# Designing a nanobody against General transcription factor II-I repeat domain-containing protein 1

The target is General transcription factor II-I repeat domain-containing protein 1, or possibly one domain of it: GSSGSSGLREQVKELFNEKYGEALGLNRPVLVPYKLIRDSPDAVEVTGLPDDIPFRNPNTYDIHRLEKILKAREHVRMVIINQSGPSSG

The starting nanobody, numbered sequentially along the chain, is: QVQLQESGGGLVQAGGSLRLSCAASGSIDSSSILGWYRQAPGKQRELVAHSPIAGLALYADSVKGRFTISRDNAKNTVYLQMNSLKPEDTAVYYCNAYVLEDDDYYEEYWGQGTQVTVSS

The two are predicted to dock like this:
């Protein structure tokens, strides 16, 4: 098979979908709603990305950023910011 | 296919409250994202609130502390409780759903809108 940015891009998309599904409390990947997040950038907090890489739709990353993200994949965490009310937990 | 129907709009005095409801006529699953947008005359439609899953809620800064979104998955219904209403909240309020299709893309659905008018 061919190597290149499309394979790496798909792997990063799958990583983010896995983390989003986990953030929803589900046992499966769920497609990240990038359009909605663009409209509400504080909706999702992503940590564990390399320091120079903002969270964005993987279609917008160059190949070097895709490679860096995959090398750091075990550190990537995603949390949906919940504004329903205060919690001590 | 999903159809969305809003209700609960109307005329209210500043400082008052309204509760909007939006019933979905098709199946929506737990991963569907439900929300409310609004559009005042001459302005662009703007996000008010969305709920990515039952129990989670996100708000525009202009409504935080005053509006509360909630959803009832058993009834396929999302609500917007609007308190401490101000004249600047006057707009047509639209229910919105992002429904995941074939794990491949979100299909977006909109209601017809319900008018909210806040008088001083």
């Amino acid at each position: 098979g061919s190597s290149g940015s499309s394979g790496l891009r798909e792997q990063v998309k799958e990583l983010f979908n896995e983390k989003y599904g986990e953030a929803l409390g589900l046992n499966r990947p769920v497609l990240v709603p990038y359009k909605l997040i663009r409209d509400s950038p504080d909706a999702v907090e992503v940590t564990g990305l390399p320091d120079d890489i903002p969270f964005r739709n993987p279609n917008t990353y160059d190949i070097h950023r895709l490679e860096k993200i995959l090398k750091a994949r075990e550190h990537v965490r995603m949390v949906i910011i919940n504004q329903s009310g205060p919690s001590s937990g | 296919q999903v159809q969305l129907q809003e209700s609960g709009g109307g005329l209210v005095q500043a400082g008052g409250s309204l509760r909007l409801s939006c019933a979905a006529s098709g199946s929506i699953d737990s991963s569907s994202i439900l929300g409310w947008y609004r559009q005042a005359p001459g302005k662009q439609r703007e996000l008010v609130a969305h709920s990515p899953i039952a129990g989670l809620a996100l708000y525009a800064d202009s409504v935080k502390g005053r509006f509360t979104i909630s959803r009832d998955n058993a009834k396929n219904t999302v609500y917007l409780q609007m308190n401490s209403l101000k004249p600047e909240d006057t707009a047509v309020y639209y229910c919105n759903a992002y429904v995941l299709e074939d794990d491949d893309y979100y299909e977006e659905y909109w209601g017809q809108g319900t008018q909210v008018t806040v008088s001083s």

All structures and outcomes are computed rather than measured, with each effect drawn from comparing predicted interfaces.

1. The first mutant is I33M/Y106L. In the starting design, our first incumbent, I33 in CDR1 rests against target P33 and L36, while Y106 in CDR3 touches target L31 and P33 and hydrogen-bonds to the L31 backbone. Is the mutant predicted to bind more tightly or more loosely? More loosely. It has no reliable pose, and the effects of the two replacements cannot be separated here.

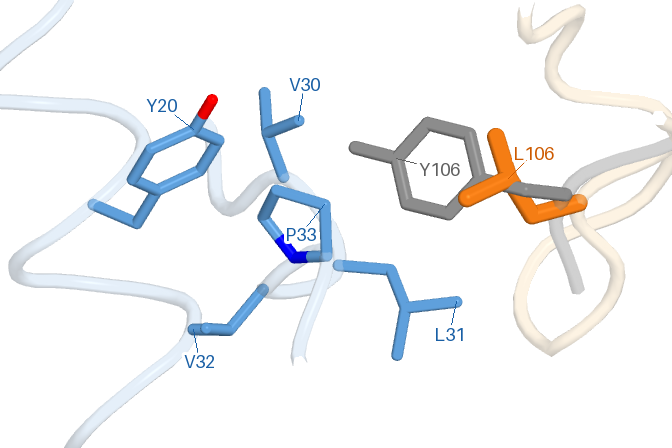
Y106L is overlaid on the earlier pose near target L31 and P33, with the old side chain gray, the new one orange and target residues blue. Only one of the repeated predictions is pictured each time, with dashes for its possible hydrogen bonds; the discussion ignores those that don't recur across predictions.

2. Y106F keeps the ring that lies against target L31 and P33 but removes its hydroxyl. What is the expected change in affinity? A decrease. The mutant cannot be placed with confidence, but the loss suggests that the hydroxyl matters, probably through the hydrogen bond to the target backbone.

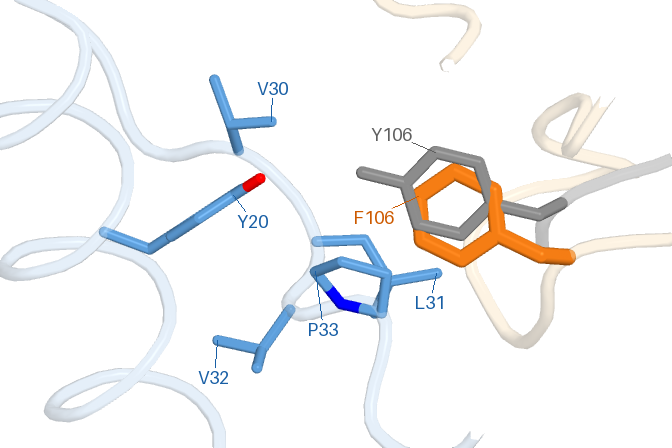
Y106F is shown with target Y20 and V30 through P33.

3. Y98P/Y105F replaces two CDR3 tyrosines: Y98 leans on target L36, and Y105 grazes target L31. Is the nanobody predicted to attach better than before? No, far less well. No dependable pose emerges. Proline removes the ring and constrains the backbone, which could distort CDR3, although Y105F may contribute too.

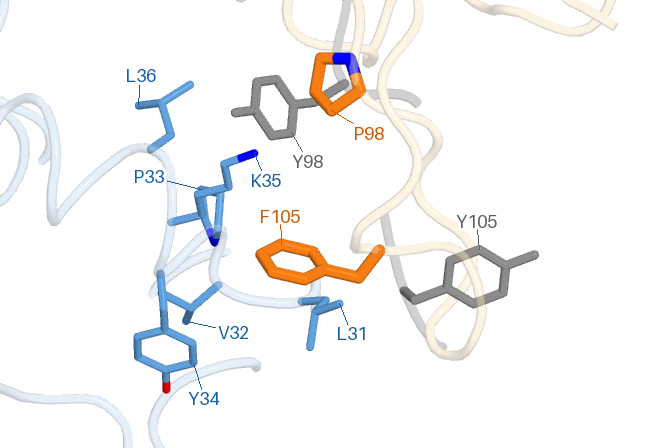
Y98P/Y105F is overlaid on the earlier pose beside target L31 through L36.

4. Y106L now comes alone, replacing the tyrosine that bonds to the target's L31 backbone and touches its P33. Would this impair recognition? Yes, predicted recognition suffers. The pose is uncertain, but this replacement is enough to cause a loss without I33M. Leucine's side chain is hydrophobic and cannot hydrogen-bond, which probably makes it an incomplete substitute.

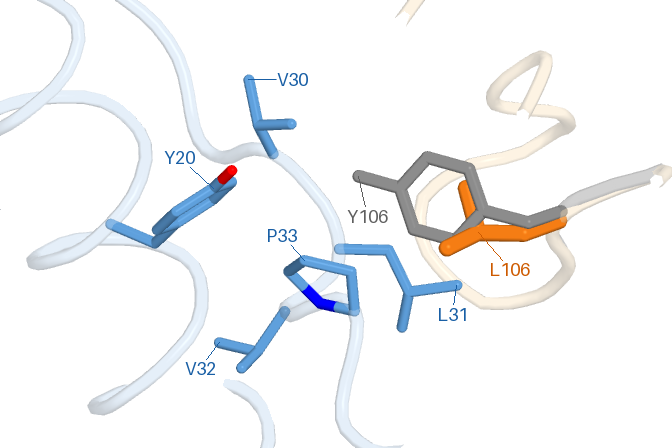
Y106L is superimposed on the earlier pose with target Y20 and V30 through P33.

5. A57T alters a CDR2 alanine that touches target S84 and uses its backbone to hydrogen-bond with target N82 and Q83. Is this a stronger binder? No, it is predicted to be weaker. There is no trustworthy pose to inspect, though a branched side chain may fit poorly where the two backbones run close together.

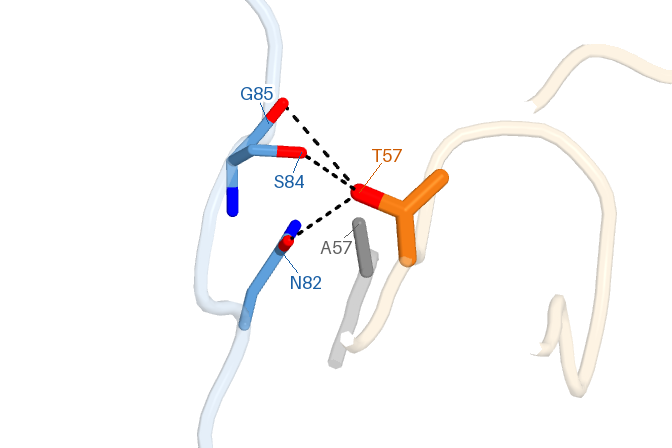
A57T appears with target N82, S84 and G85.

6. S31D/P52F changes S31 in CDR1, which has no lasting target contact, and P52 in CDR2, which only brushes target Y20 and L24. Relative to the incumbent, is predicted binding tighter or looser? Far tighter, and this mutant becomes the incumbent. Binder D31 forms a salt bridge with target R28 and touches V30, while binder F52 settles against target L24. Nearby, binder L58 takes over from L56 in touching target N82, and binder A57 loses its backbone hydrogen bonds. Charge pairing and added hydrophobic contact plausibly outweigh those losses, but neither replacement can take the credit alone.

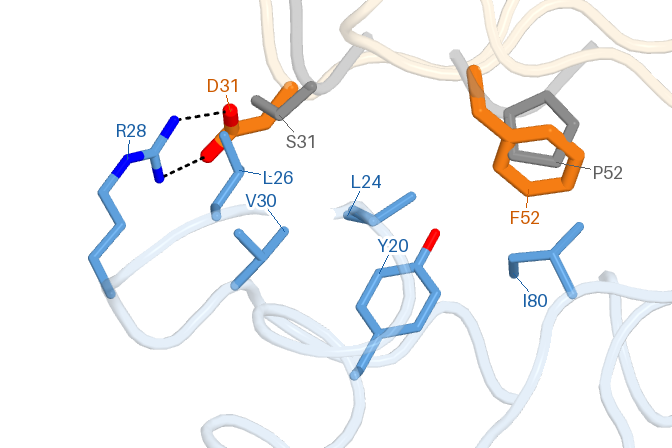
S31D/P52F is shown with target Y20, L24, R28 and V30.

7. A57T returns on the new incumbent, where A57 only skims target Q83. How is affinity expected to change? It falls. The threonine makes just a glancing contact with target N82, so the contacts do not explain the loss. Seeing it in both backgrounds suggests that this part of CDR2 accommodates threonine poorly.

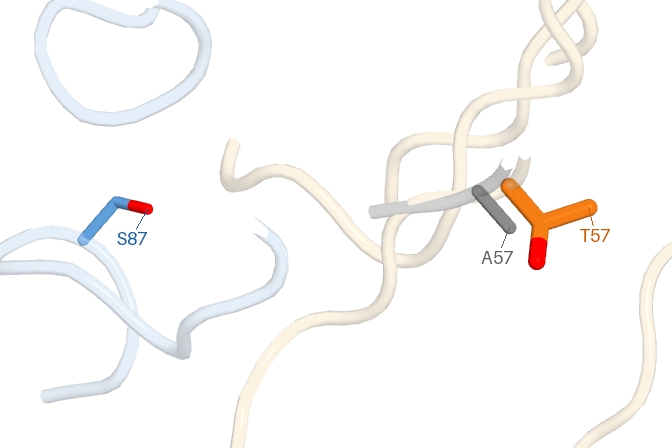
A57T is drawn with target S87.

8. I33L rearranges the branching of a side chain that sits against target P33 and L36. Does the modelled nanobody attach better afterward? No, about as before, so the incumbent stays. The leucine keeps target P33 but loses L36, and the pose shifts. Framework Y37 now hydrogen-bonds to target D39 and framework L47 reaches target L36, while binder D31, F52 and L58 each give up packing. These gains and losses appear to cancel.

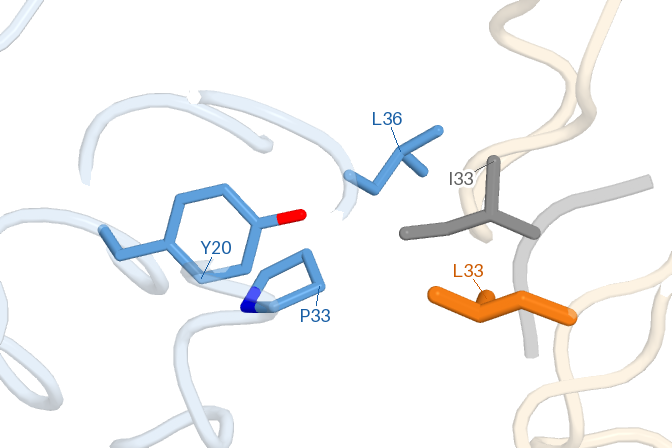
I33L is shown among target Y20, P33 and L36.

9. Y106H puts a smaller, polar ring in place of the tyrosine, which now lies along target L31, V32 and P33 and bonds to the L31 backbone. Is it true that recognition would suffer? True, according to the prediction. Histidine still touches target L31 and P33 but loses V32 and the hydrogen bond. Although it can donate such a bond, it is probably too short to make this one.

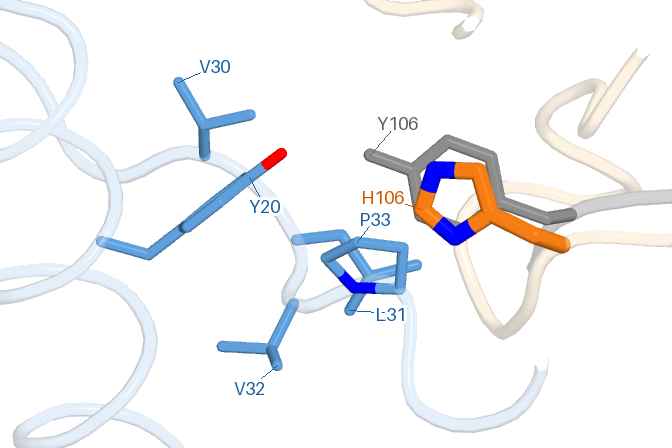
Y106H appears beside target L31, V32 and P33.

10. L56T exchanges a CDR2 leucine resting on target L24 and I80 for a smaller, more polar residue. Is the mutant a stronger binder? No, it is predicted to bind about as well, and it is not carried forward. Threonine retains both contacts and adds target Q83, suggesting that this spot does not need leucine's full bulk.

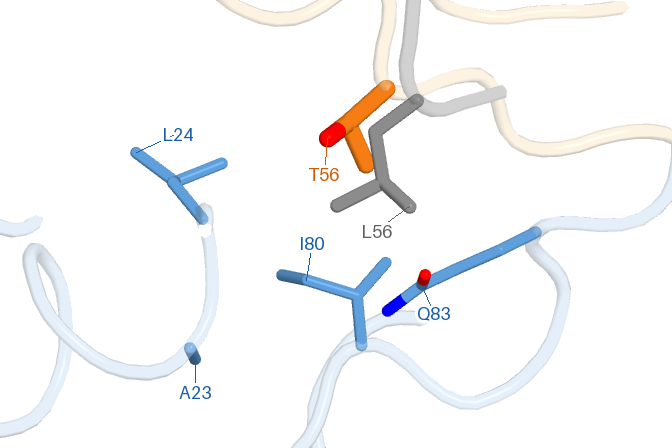
L56T is shown with target A23, L24, I80 and Q83.

11. F52Q/Y106G removes two binder rings: F52 from target L24, and the hydrogen-bonded Y106 from target L31 through P33. Is computed binding tighter or looser than the incumbent's? Far looser. The glutamine hydrogen-bonds to target Y20, while the glycine makes no stable contact. The pose shifts, bringing binder Y98 and L100 against target P33 and binder Y59 against target G85. These additions apparently cannot make up for the missing rings, though each replacement's share is unknown.

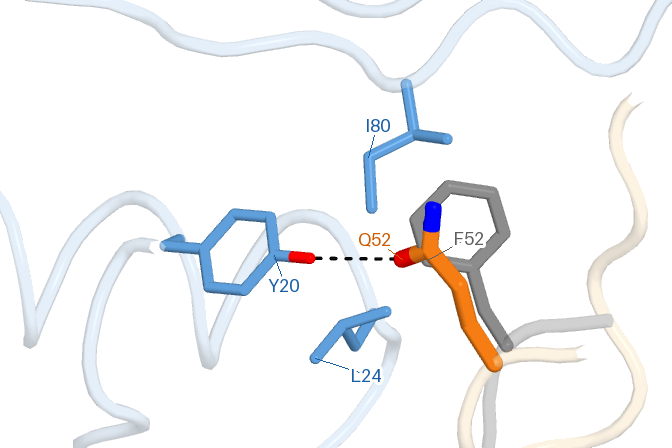
F52Q is drawn with target Y20, L24 and I80.

12. Y98I/D104R changes Y98, which lies against target K35 and L36, and reverses the charge of D104, a CDR3 residue grazing target L31. What change in affinity is expected? A large decrease. The isoleucine keeps only target L36, the arginine still grazes target L31, and binder L58 loses target N82. Reduced packing on target K35 could be responsible, as could extra positive charge on a loop near that lysine.

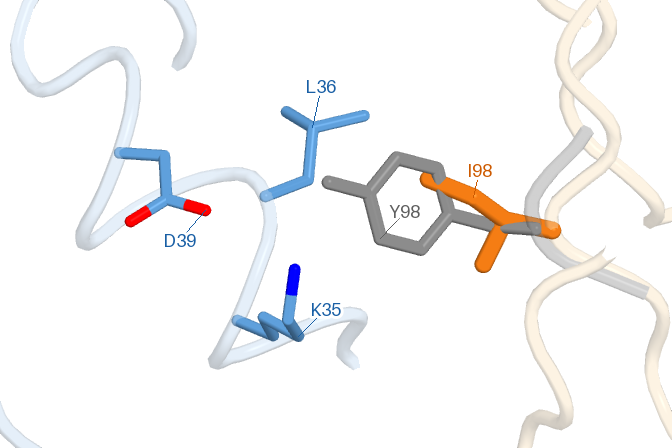
Y98I appears with target K35, L36 and D39.

13. D31N/Y98R neutralizes the aspartate that pairs with target R28 and touches V30, and puts arginine where tyrosine meets target K35 and L36. Is attachment predicted to improve? No, it becomes far poorer. No reliable pose is found. Asparagine cannot form the salt bridge and arginine may repel target K35, so either replacement could account for the loss.

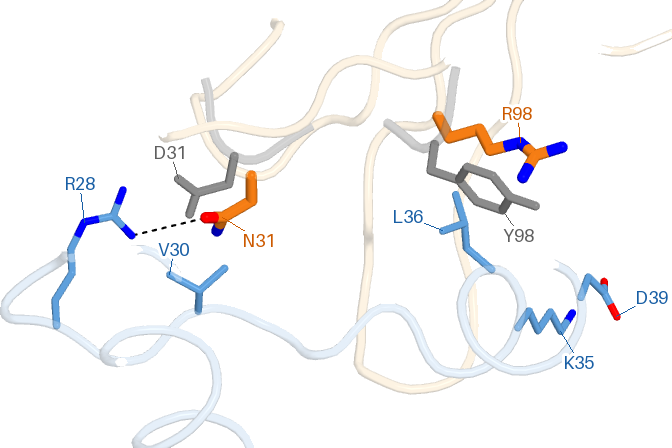
D31N/Y98R is shown with target R28, V30, K35 and L36.

14. A57L enlarges the alanine that lightly touches target Q83. Would recognition be impaired? Yes, and the predicted loss is large. Leucine only skims target N82, Q83 and S84. Elsewhere, binder E108 gains packing against target K35, and binder D31 loses target V30. These small changes hardly explain the result, but together with A57T it suggests that bulk is unwelcome at this position.

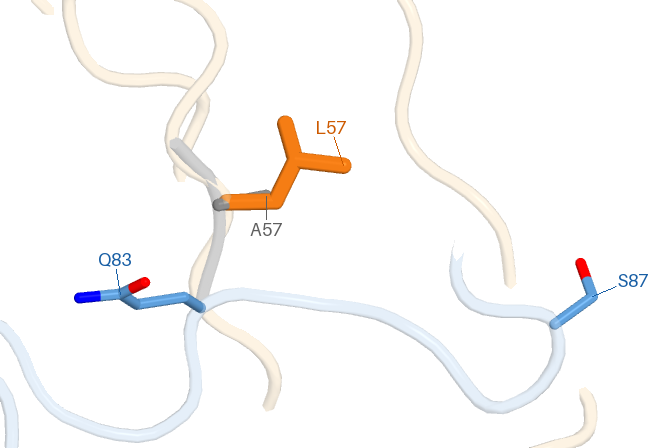
A57L is drawn with target Q83 and S87.

15. G55K/A57S changes two CDR2 residues: G55, with no persistent target contact, and A57, at the edge of target Q83. Does this make a stronger binder? No, predicted binding is about the same, and the incumbent remains. The lysine finds no steady partner, while the serine makes a backbone-to-backbone hydrogen bond with target Q83. Binder Y59 and K64 also reach that glutamine, but binder L58 loses target N82. Serine may be small enough to fit, although it is not tested alone.

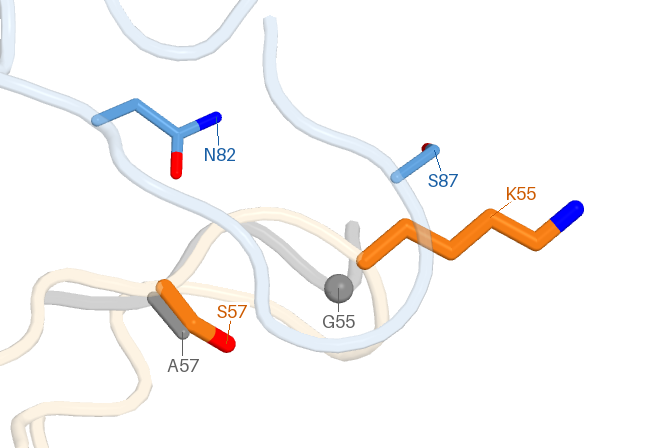
G55K/A57S appears with target N82 and S87.

16. L56P/D104I replaces the leucine on target L24 and I80 and the aspartate that brushes target L31. Should we expect tighter or looser binding than the incumbent's? Looser. The proline keeps target I80 but loses L24, which binder A54 now touches, and the isoleucine makes only faint contact with target L31. Proline may reshape CDR2 unfavorably, though a cost from D104I cannot be excluded.

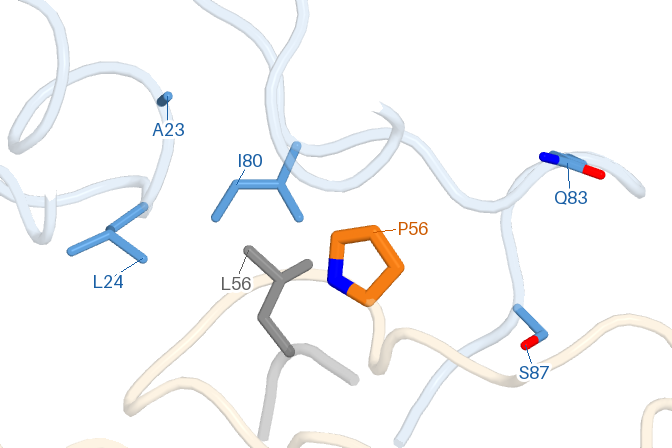
L56P is shown with target A23, L24, I80 and Q83.

17. Y98D/Y106M replaces both the tyrosine on target K35 and L36 and the one that lines target L31 through P33 and bonds to the backbone there. What is the expected effect on affinity? A large drop. The pose is too uncertain to read. Aspartate might seem a good partner for target K35, but any attraction is probably outweighed by losing both rings and the hydrogen bond.

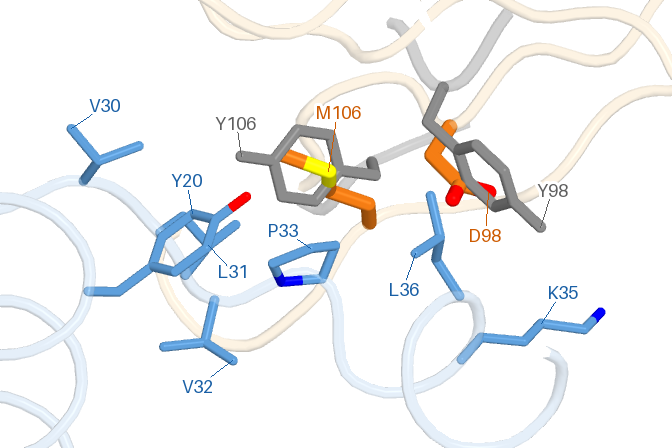
Y98D/Y106M is drawn with target L31, V32, P33, K35 and L36.

18. L58N swaps a CDR2 leucine touching target A43 and N82 for a polar residue of similar size. Is the nanobody predicted to attach better than before? Yes, and this mutant becomes the incumbent. Asparagine keeps target A43 and trades the N82 contact for a hydrogen bond to the target's I81 backbone, while binder F52 gains target V44. The amide probably helps by satisfying a backbone group that leucine's side chain cannot.

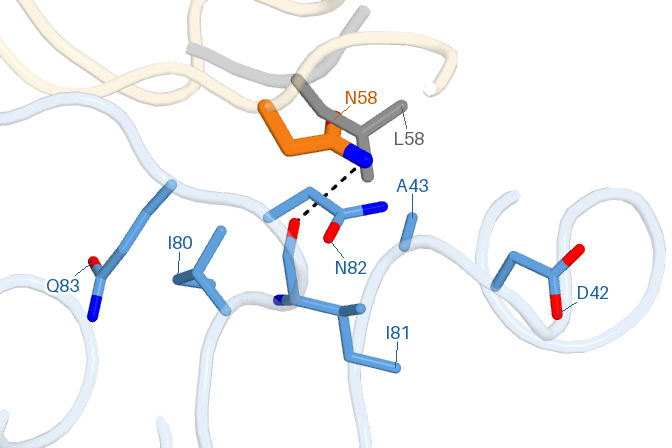
L58N appears with target A43, I80, I81 and N82.

The best design overall carries S31D/P52F/L58N: QVQLQESGGGLVQAGGSLRLSCAASGSIDSDSILGWYRQAPGKQRELVAHSFIAGLANYADSVKGRFTISRDNAKNTVYLQMNSLKPEDTAVYYCNAYVLEDDDYYEEYWGQGTQVTVSS

It is predicted to bind far better than the starting nanobody, and its modelled interface is moderately confident.

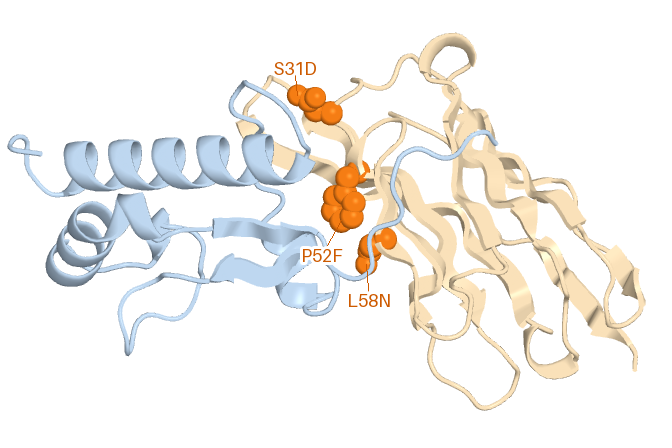
The final complex is shown with the target pale blue, the binder pale orange and the side chains changed by S31D/P52F/L58N as orange spheres.

So what does this target want from a binder? In CDR3, the predictions favor tyrosine at 106, with its ring along target L31 through P33 and a hydrogen bond to the backbone. Phenylalanine, leucine and histidine each fall short when tested alone. Binder Y98, against target K35 and L36, also looks worth keeping, although every mutant that loses it carries a second replacement.

In the other loops, the predictions favor an acidic residue at 31 facing target R28 together with an aromatic ring at 52 against target L24, V44 and I80, plus an amide at 58 for the target's I81 backbone. Binder I33, H50, I53, L56 and L100 supply further packing, and E108 pairs with target K35. Of these, only 33 and 56 are varied, and they tolerate leucine and threonine respectively. The predictions argue against threonine or leucine at binder position 57 and, less certainly because the replacements come in pairs, against proline at 56 or 98 and added positive charge in CDR3.